The starting design is a 64-residue minibinder against a Thoeris anti-defense 2-like domain-containing protein from Xenorhabdus.

Target: MSEINKPEKTSANQNCFINPDQYKNHDVVAPVGSYPWAIIQLYLGNLMYRNDWDYPNEYIGLVPESGEGDNLPYVIKKRIHNNFEQWQPAQEDMMACDWVMY

Starting design: QSLYALLGDPIFQQFLEVMKKNEEENPEYSKREREIMEHQAEILAEAILKAKAALAAKKKKKKQ

The two are predicted to dock like this:
């Protein structure tokens, strides 16, 4: 009955997005922890997860869609324990600021 | 120029598809949220192009 739910500062995890005006005159740089930054890391061969996922049993990676060769499009697969499925982000994943390298 | 490569990129298309679907299914989707996502699309597009270019350069250099 005394289950502990310890929500950290979730609003801080959701606030890596700055006003669109801040992007106007800057070099385009993916903020660390953002979805674009996580996608860069996936292309570089790293695995990624969100800070509140069940590490180390929950992460995403970029893999070939099938074993047809290296001409095939890559897809993102997510691991959840012993299952690996093609993953499609929700809008909340795309707006998240708590992406971490595995 | 490089935008045409993005049109075929499944990860970028997936991002655009989620944006479009969210707008269609949520009439109260805020203008601010849309502007943030559109800016995210710009950042993501550039990030993907840079990552692909870096990987291509690595493959040419890395002969073993």
């Amino acid at each position: 009955m005394s289950e502990i739910n310890k929500p950290e500062k979730t609003s801080a995890n959701q606030n890596c997005f700055i006003n669109p005006d801040q992007y106007k005159n800057h070099d385009v740089v993916a903020p660390v922890g953002s979805y674009p930054w996580a996608i860069i890391q996936l292309y570089l061969g790293n695995l990624m997860y969100r800070n509140d996922w069940d590490y180390p049993n929950e992460y995403i990676g970029l893999v070939p869609e099938s074993g047809e060769g290296d001409n095939l499009p890559y897809v993102i697969k997510k691991r959840i324990h012993n299952n690996f499925e093609q993953w499609q982000p929700a809008q909340e994943d795309m707006m998240a600021c708590d992406w971490v390298m595995y | 120029q490089s935008l045409y490569a993005l049109l075929g990129d499944p990860i970028f298309q997936q991002f655009l598809e989620v944006m479009k679907k969210n707008e269609e299914e949520n009439p109260e989707y805020s203008k601010r949220e849309r502007e943030i996502m559109e800016h995210q699309a710009e950042i993501l597009a550039e990030a993907i192009l840079k990552a692909k270019a870096a990987l291509a350069a690595k493959k040419k250099k890395k002969k073993q």

The binder lays its second and third helices across a largely hydrophobic surface. On the second, Ile11 sits among the target's Ile39, Tyr43, Leu62 and Ile76, and Phe15 meets the target's Tyr35 and Met94. The third runs from the target's Met95, past its Pro20 and Pro36, to its Tyr43. All structures and binding effects here are computed rather than measured, so they may be mistaken. Each variant is made from the running best, initially the starting design, and compared with it.

## Variant 1: A47R

The binder's Ala47 rests against the target's Ile40. With arginine there, predicted affinity decreases. Arg47 still reaches Ile40, but the binder's Gln40 and Ile43 lose contact with the target's Phe17 and Pro36, respectively. The long side chain probably disturbs the neighbouring packing.

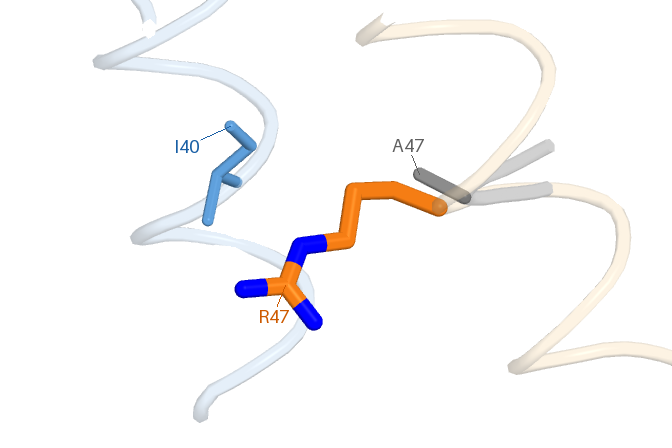
A47R beside the target's Ile40, with the old side chain gray, the new one orange and target residues blue. Here and below, any dashes link polar atoms that lie close in one sampled model; the text goes by what most predictions agree on, which may be fewer bonds.

## Variant 2: E46L + A47E

The binder's Glu46 touches the target's Val28, and Ala47 its Ile40. Predicted affinity is essentially unchanged, so the starting design stays. Leu46 turns to the target's Tyr23, while Glu47 leaves Ile40 and hydrogen-bonds to the target's Ala30 backbone. Gains and losses may cancel.

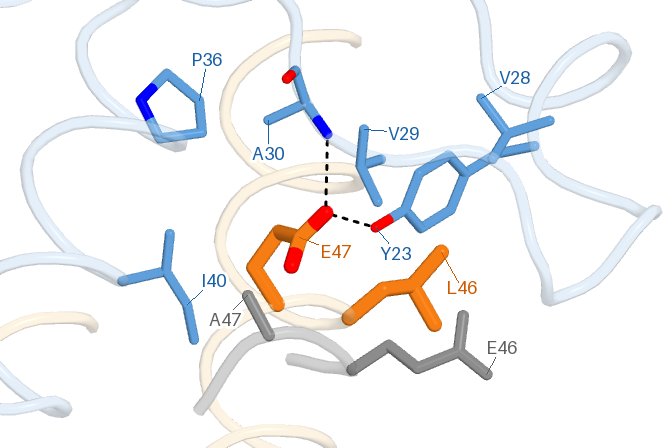
E46L + A47E with the target's Tyr23, Val28, Ala30 and Ile40.

## Variant 3: K21R + H39N + E46I

The binder's Lys21 has no lasting contact, His39 lies against the target's Pro20 and Tyr23, and Glu46 against its Val28. Predicted affinity increases, making this the running best.

Arg21 only grazes the target's Gln88, Asn39 keeps Pro20, and Ile46 settles against the target's Tyr23 and Lys24. The binder's Glu42 and Ile43 also gain the target's Pro20 and Ile18, respectively. Closer nonpolar packing is a plausible cause, though no mutation can be credited alone.

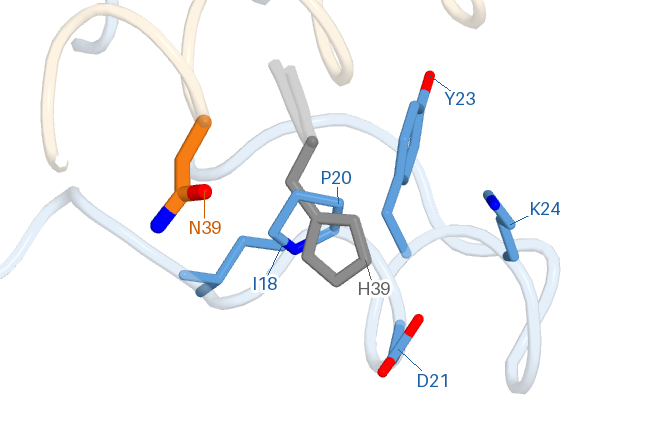
H39N near the target's Pro20, Tyr23 and Lys24.

## Variant 4: D9G + Q40F

The binder's Asp9 hydrogen-bonds to the target's Tyr43. Gln40 lies against the target's Phe17 and Pro36 and bonds to its Met94 backbone. Here predicted affinity decreases sharply. Neither replacement keeps its hydrogen bond, and although Phe40 reaches the target's Tyr23, Pro31 and Ser34, the binder shifts. The lost bonds, the ring's bulk or both could be responsible.

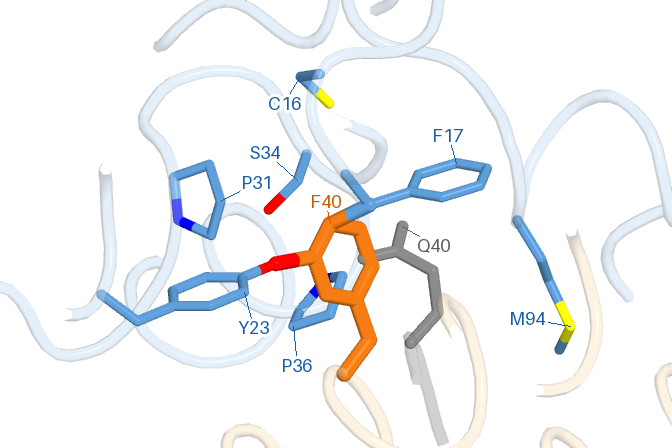
Q40F among the target's Phe17, Tyr23, Pro31, Pro36 and Met94.

## Variant 5: I36A + E42Y + L44A

The binder's Ile36 covers the target's Phe17 and Met95, Glu42 touches its Pro20 and forms a salt bridge with its Lys24, and Leu44 contacts its Pro36 and Ile39. The result is a large decrease in predicted affinity. Ala36 hardly reaches Phe17, Ala44 retains only Pro36, and Tyr42 merely brushes the target's Val28. Stripping hydrophobic bulk from the interface is a likely cost.

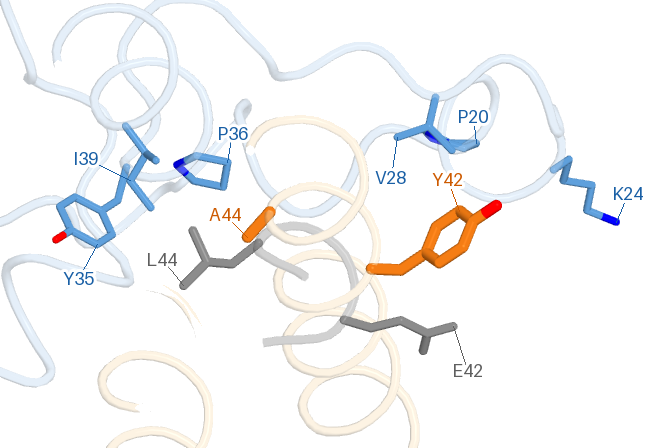
L44A and E42Y with the target's Pro20, Lys24, Pro36 and Ile39.

## Variant 6: Q14T + A47H

The binder's Gln14 bonds to the target's Trp87 backbone and lies along its Gln88 and Pro89. Ala47 now touches the target's Tyr23 as well as Ile40. Predicted affinity decreases with this pair. Thr14 keeps the packing but loses the bond, presumably being too short, and His47 keeps only Ile40. Either could contribute.

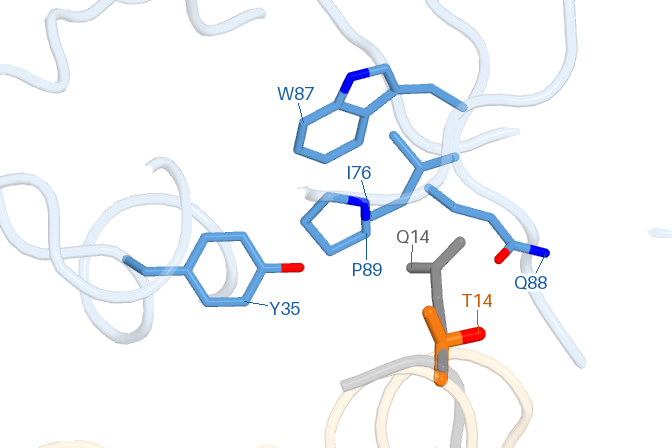
Q14T beside the target's Trp87, Gln88 and Pro89.

## Variant 7: I11T + V18I + A47L

The binder's Ile11 occupies the pocket of the target's Ile39, Tyr43, Leu62 and Ile76. Val18 touches the target's Met94, and Ala47 its Tyr23 and Ile40. Predicted affinity decreases steeply, and no reliable binding arrangement emerges. A smaller, polar threonine in that greasy pocket is a natural suspect, but there are no trustworthy contacts to confirm it.

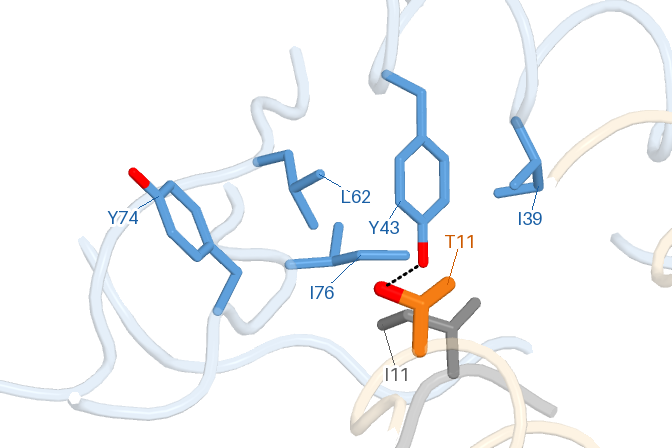
I11T with the target's Ile39, Tyr43, Leu62 and Ile76.

## Variant 8: D9L + I43M

The binder's Asp9 bonds to the target's Tyr43, while Ile43 nestles among the target's Ile18, Pro20, Tyr23 and Pro36. A large decrease in predicted affinity follows. Leu9 finds no stable partner, and Met43 keeps only Pro36, extending toward the target's Ala30 and Pro31. The missing hydrogen bond and methionine's longer reach may both matter.

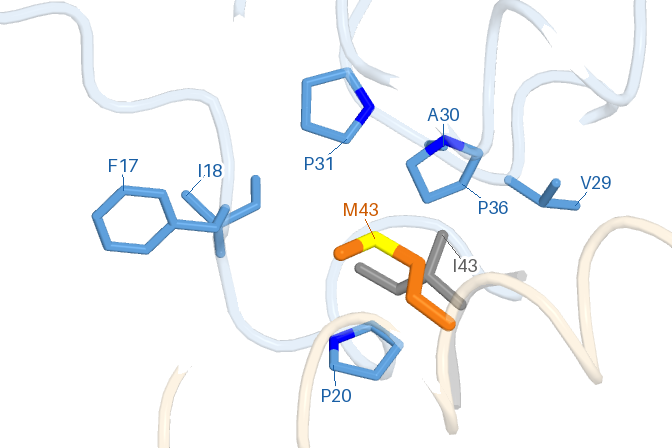
I43M among the target's Ile18, Pro20, Ala30, Pro31 and Pro36.

## Variant 9: Q14S

This mutation alone replaces the binder's Gln14, which contacts the target's Trp87 backbone, Gln88 and Pro89. Predicted affinity decreases. Ser14 hydrogen-bonds to Gln88 but gives up the backbone bond and the packing, and the binder's Ile11 loses the target's Leu62. Together with the threonine variant, this suggests that glutamine's length matters.

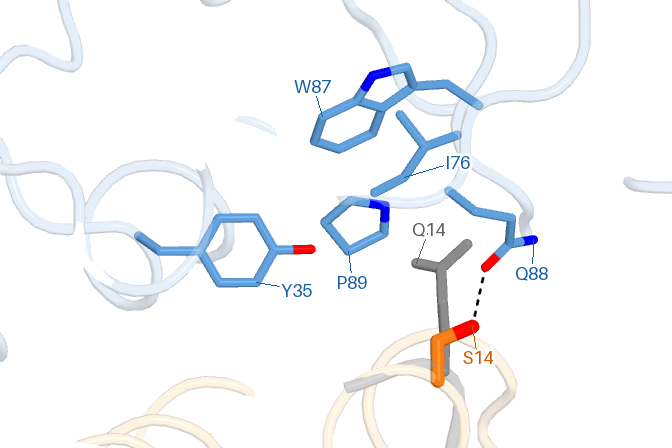
Q14S near the target's Trp87, Gln88 and Pro89.

## Variant 10: A51V

The binder's Ala51 touches the target's Tyr43. With valine, predicted affinity increases, and the variant becomes the running best. Val51 keeps Tyr43 and adds the target's Ile40 and Leu44. Its branched side chain apparently fills a shallow hydrophobic space that alanine leaves open.

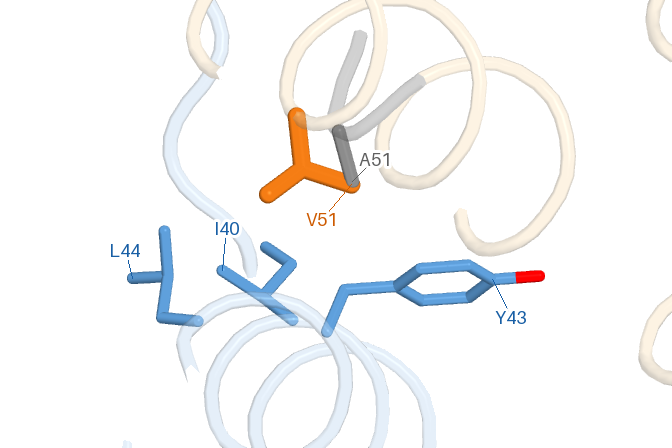
A51V against the target's Ile40, Tyr43 and Leu44.

## Variant 11: E33F + I43V

The binder's Glu33 lies against the target's Met95, and Ile43 at this stage contacts the target's Ile18, Tyr23 and Pro36. Predicted affinity increases, and both mutations join the running best.

Phe33 spans the target's Gln91 and Met95, and Val43 adds its Pro20. The binder's Lys50 gains a bond to the target's Val28 backbone, although Gln40 loses the target's Pro36 and its bond to Met94. An aromatic ring should suit methionine better than a carboxylate does, and valine may let the helix settle closer, but their contributions cannot be separated.

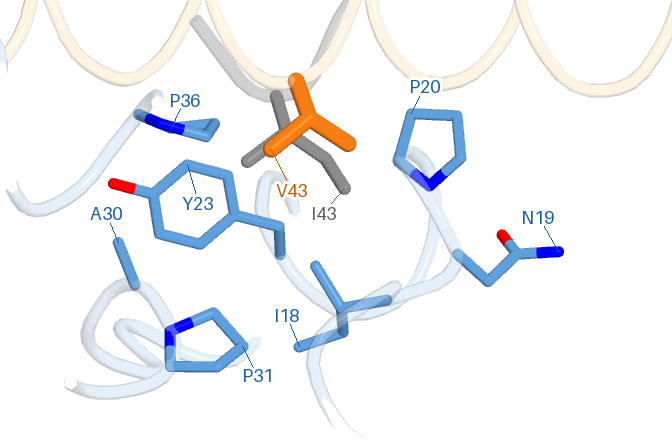
I43V among the target's Ile18, Pro20, Tyr23 and Pro36.

## Variant 12: P10Q + F15L + E17S

The binder's Pro10 and Glu17 only skim the target's Tyr74 and Gln88, respectively, while Phe15 presses against its Tyr35 and Met94. Predicted affinity decreases greatly, and the binder cannot be placed with confidence. Losing the aromatic ring may be the cause, though removing proline from the start of the helix could also matter.

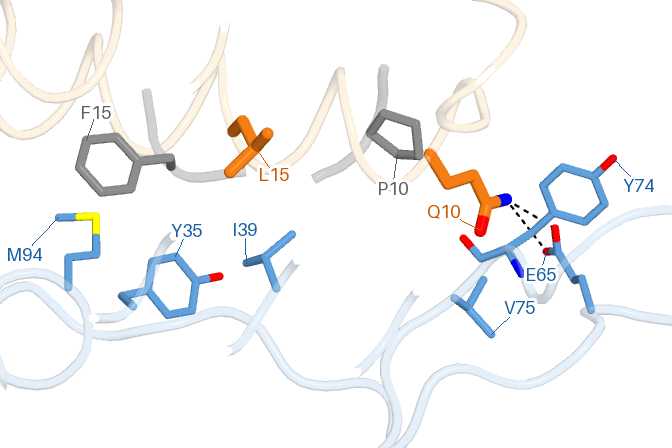
F15L and P10Q with the target's Tyr35, Tyr74 and Met94.

## Variant 13: N39S + A47L + L55F

The binder's Asn39 contacts the target's Pro20, Ala47 its Tyr23 and Ile40, and Leu55 its Tyr43. For this combination, predicted affinity decreases markedly. Ser39 and Phe55 make only glancing contacts, and Leu47 trades Tyr23 for the target's Val28 and Ala30. The binder's Glu42 and Val43 both lose Pro20, suggesting that the helix sits less snugly.

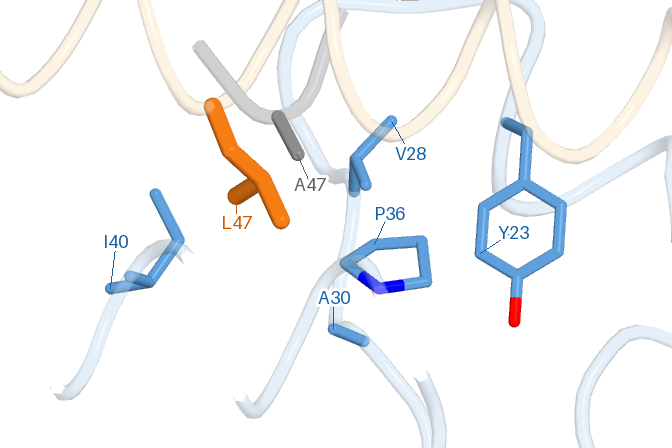
A47L among the target's Tyr23, Val28, Ala30 and Ile40.

## Variant 14: L6A + E42V + K60A

The binder's Leu6 and Lys60 have no persistent target contacts. Glu42 touches the target's Pro20 and pairs with its Lys24, but also lies near its negatively charged Asp21. Predicted affinity holds about level, and the running best stays. Both alanines remain off the interface, and Val42 meets the target's Tyr23. Relief of the repulsion may offset the lost salt bridge.

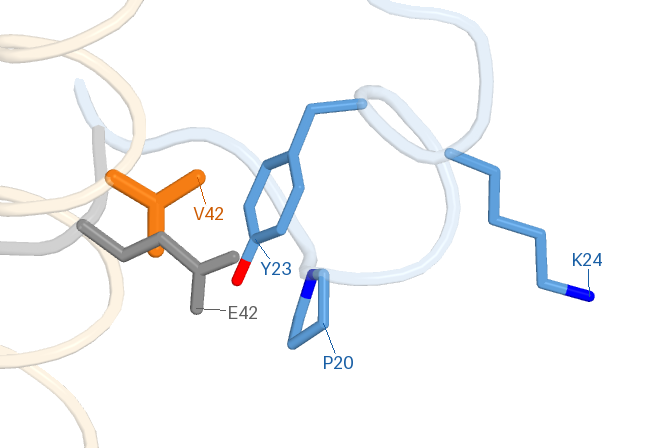
E42V beside the target's Pro20, Tyr23 and Lys24.

## Variant 15: R32L + I46L

The binder's Arg32 has no regular partner on the target, whereas Ile46 lies against the target's Pro20, Tyr23 and Lys24. Predicted affinity decreases. Leu32 stays clear of the target, Leu46 only brushes its Val29, and the binder's Asn39 and Glu42 lose Pro20. Isoleucine's shape probably fits better here, although an indirect effect of R32L remains possible.

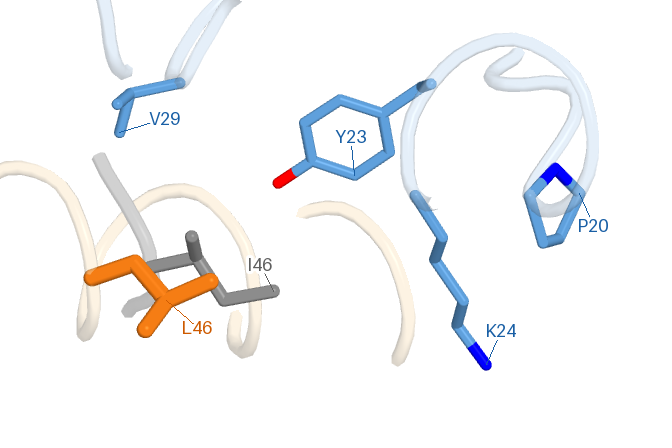
I46L with the target's Pro20, Tyr23, Lys24 and Val29.

## Variant 16: L6A + Q13K

Neither Leu6 nor Gln13 of the binder touches the target consistently. There is no appreciable change in predicted affinity, and the mutations are not kept. Their replacements also stay off the interface. The binder's Asn22 loses its bond to the target's Gln91, at no evident cost.

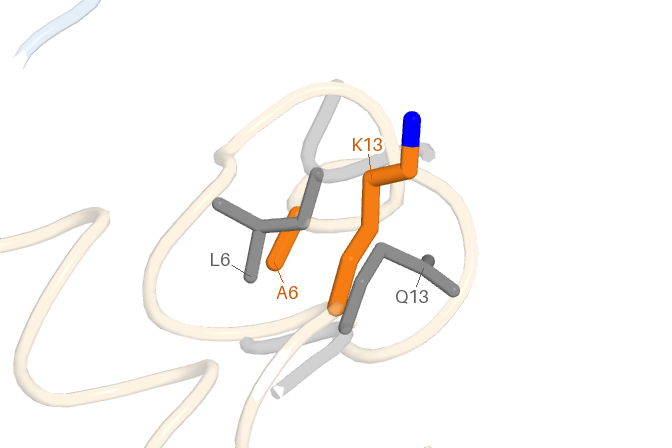
L6A and Q13K, with no target residue close enough to draw.

## Variant 17: V51F

The binder's Val51 sits against the target's Ile40, Tyr43 and Leu44. With phenylalanine, predicted affinity decreases sharply. Phe51 keeps only Tyr43, the binder shifts, and its Glu42 and Val43 leave the target's Pro20. The space that accepts valine seems too small for a ring.

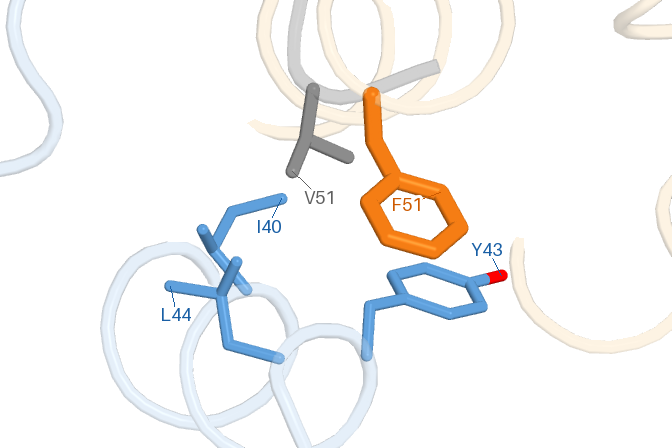
V51F beside the target's Ile40, Tyr43 and Leu44.

## The final design

The best design overall is variant 11, carrying K21R + E33F + H39N + I43V + E46I + A51V. Its interface is modelled with confidence, and predicted affinity increases greatly over the start.

Final design: QSLYALLGDPIFQQFLEVMKRNEEENPEYSKRFREIMENQAEVLAIAILKVKAALAAKKKKKKQ

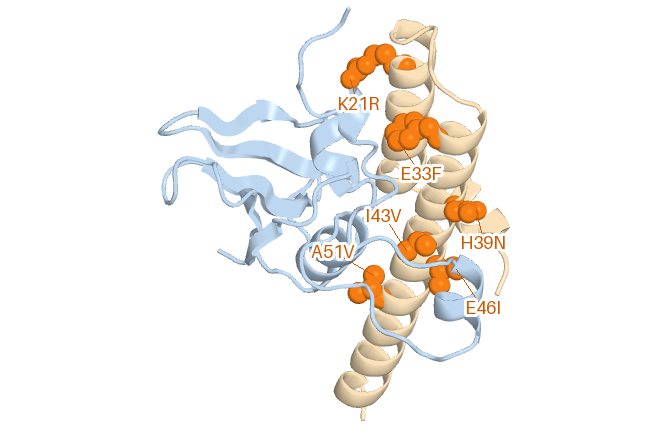
The final complex, with the target pale blue, the binder pale orange and side chains that differ from the start as orange spheres.

## What this target wants

On the binder's second helix, the predictions favor hydrophobic Ile11 in the target's Ile39, Tyr43, Leu62 and Ile76 pocket, aromatic Phe15 against its Tyr35 and Met94, and Gln14 long enough to reach its Trp87 backbone. Just before this helix, they favor keeping Asp9 bonded to the target's Tyr43.

On the third helix, they favor compact, branched side chains: Val43 and Ile46 against the target's Pro20 and Tyr23, and Val51 against its Ile40, Tyr43 and Leu44. The binder's Phe33, Ile36 and Leu44 supply further hydrophobic cover, with polar Asn39 and Gln40 between them. No replacement tried offers a clear advantage over Ala47, while binder positions 6, 13, 42 and 60 appear more tolerant.

The predictions argue against large rings at binder positions 40 and 51, arginine or leucine at 47, shortening Gln14, and trimming the hydrophobic anchors. Only the conclusions for positions 14 and 51 and for arginine at 47 rest on single mutations, and the others are inferred from combinations.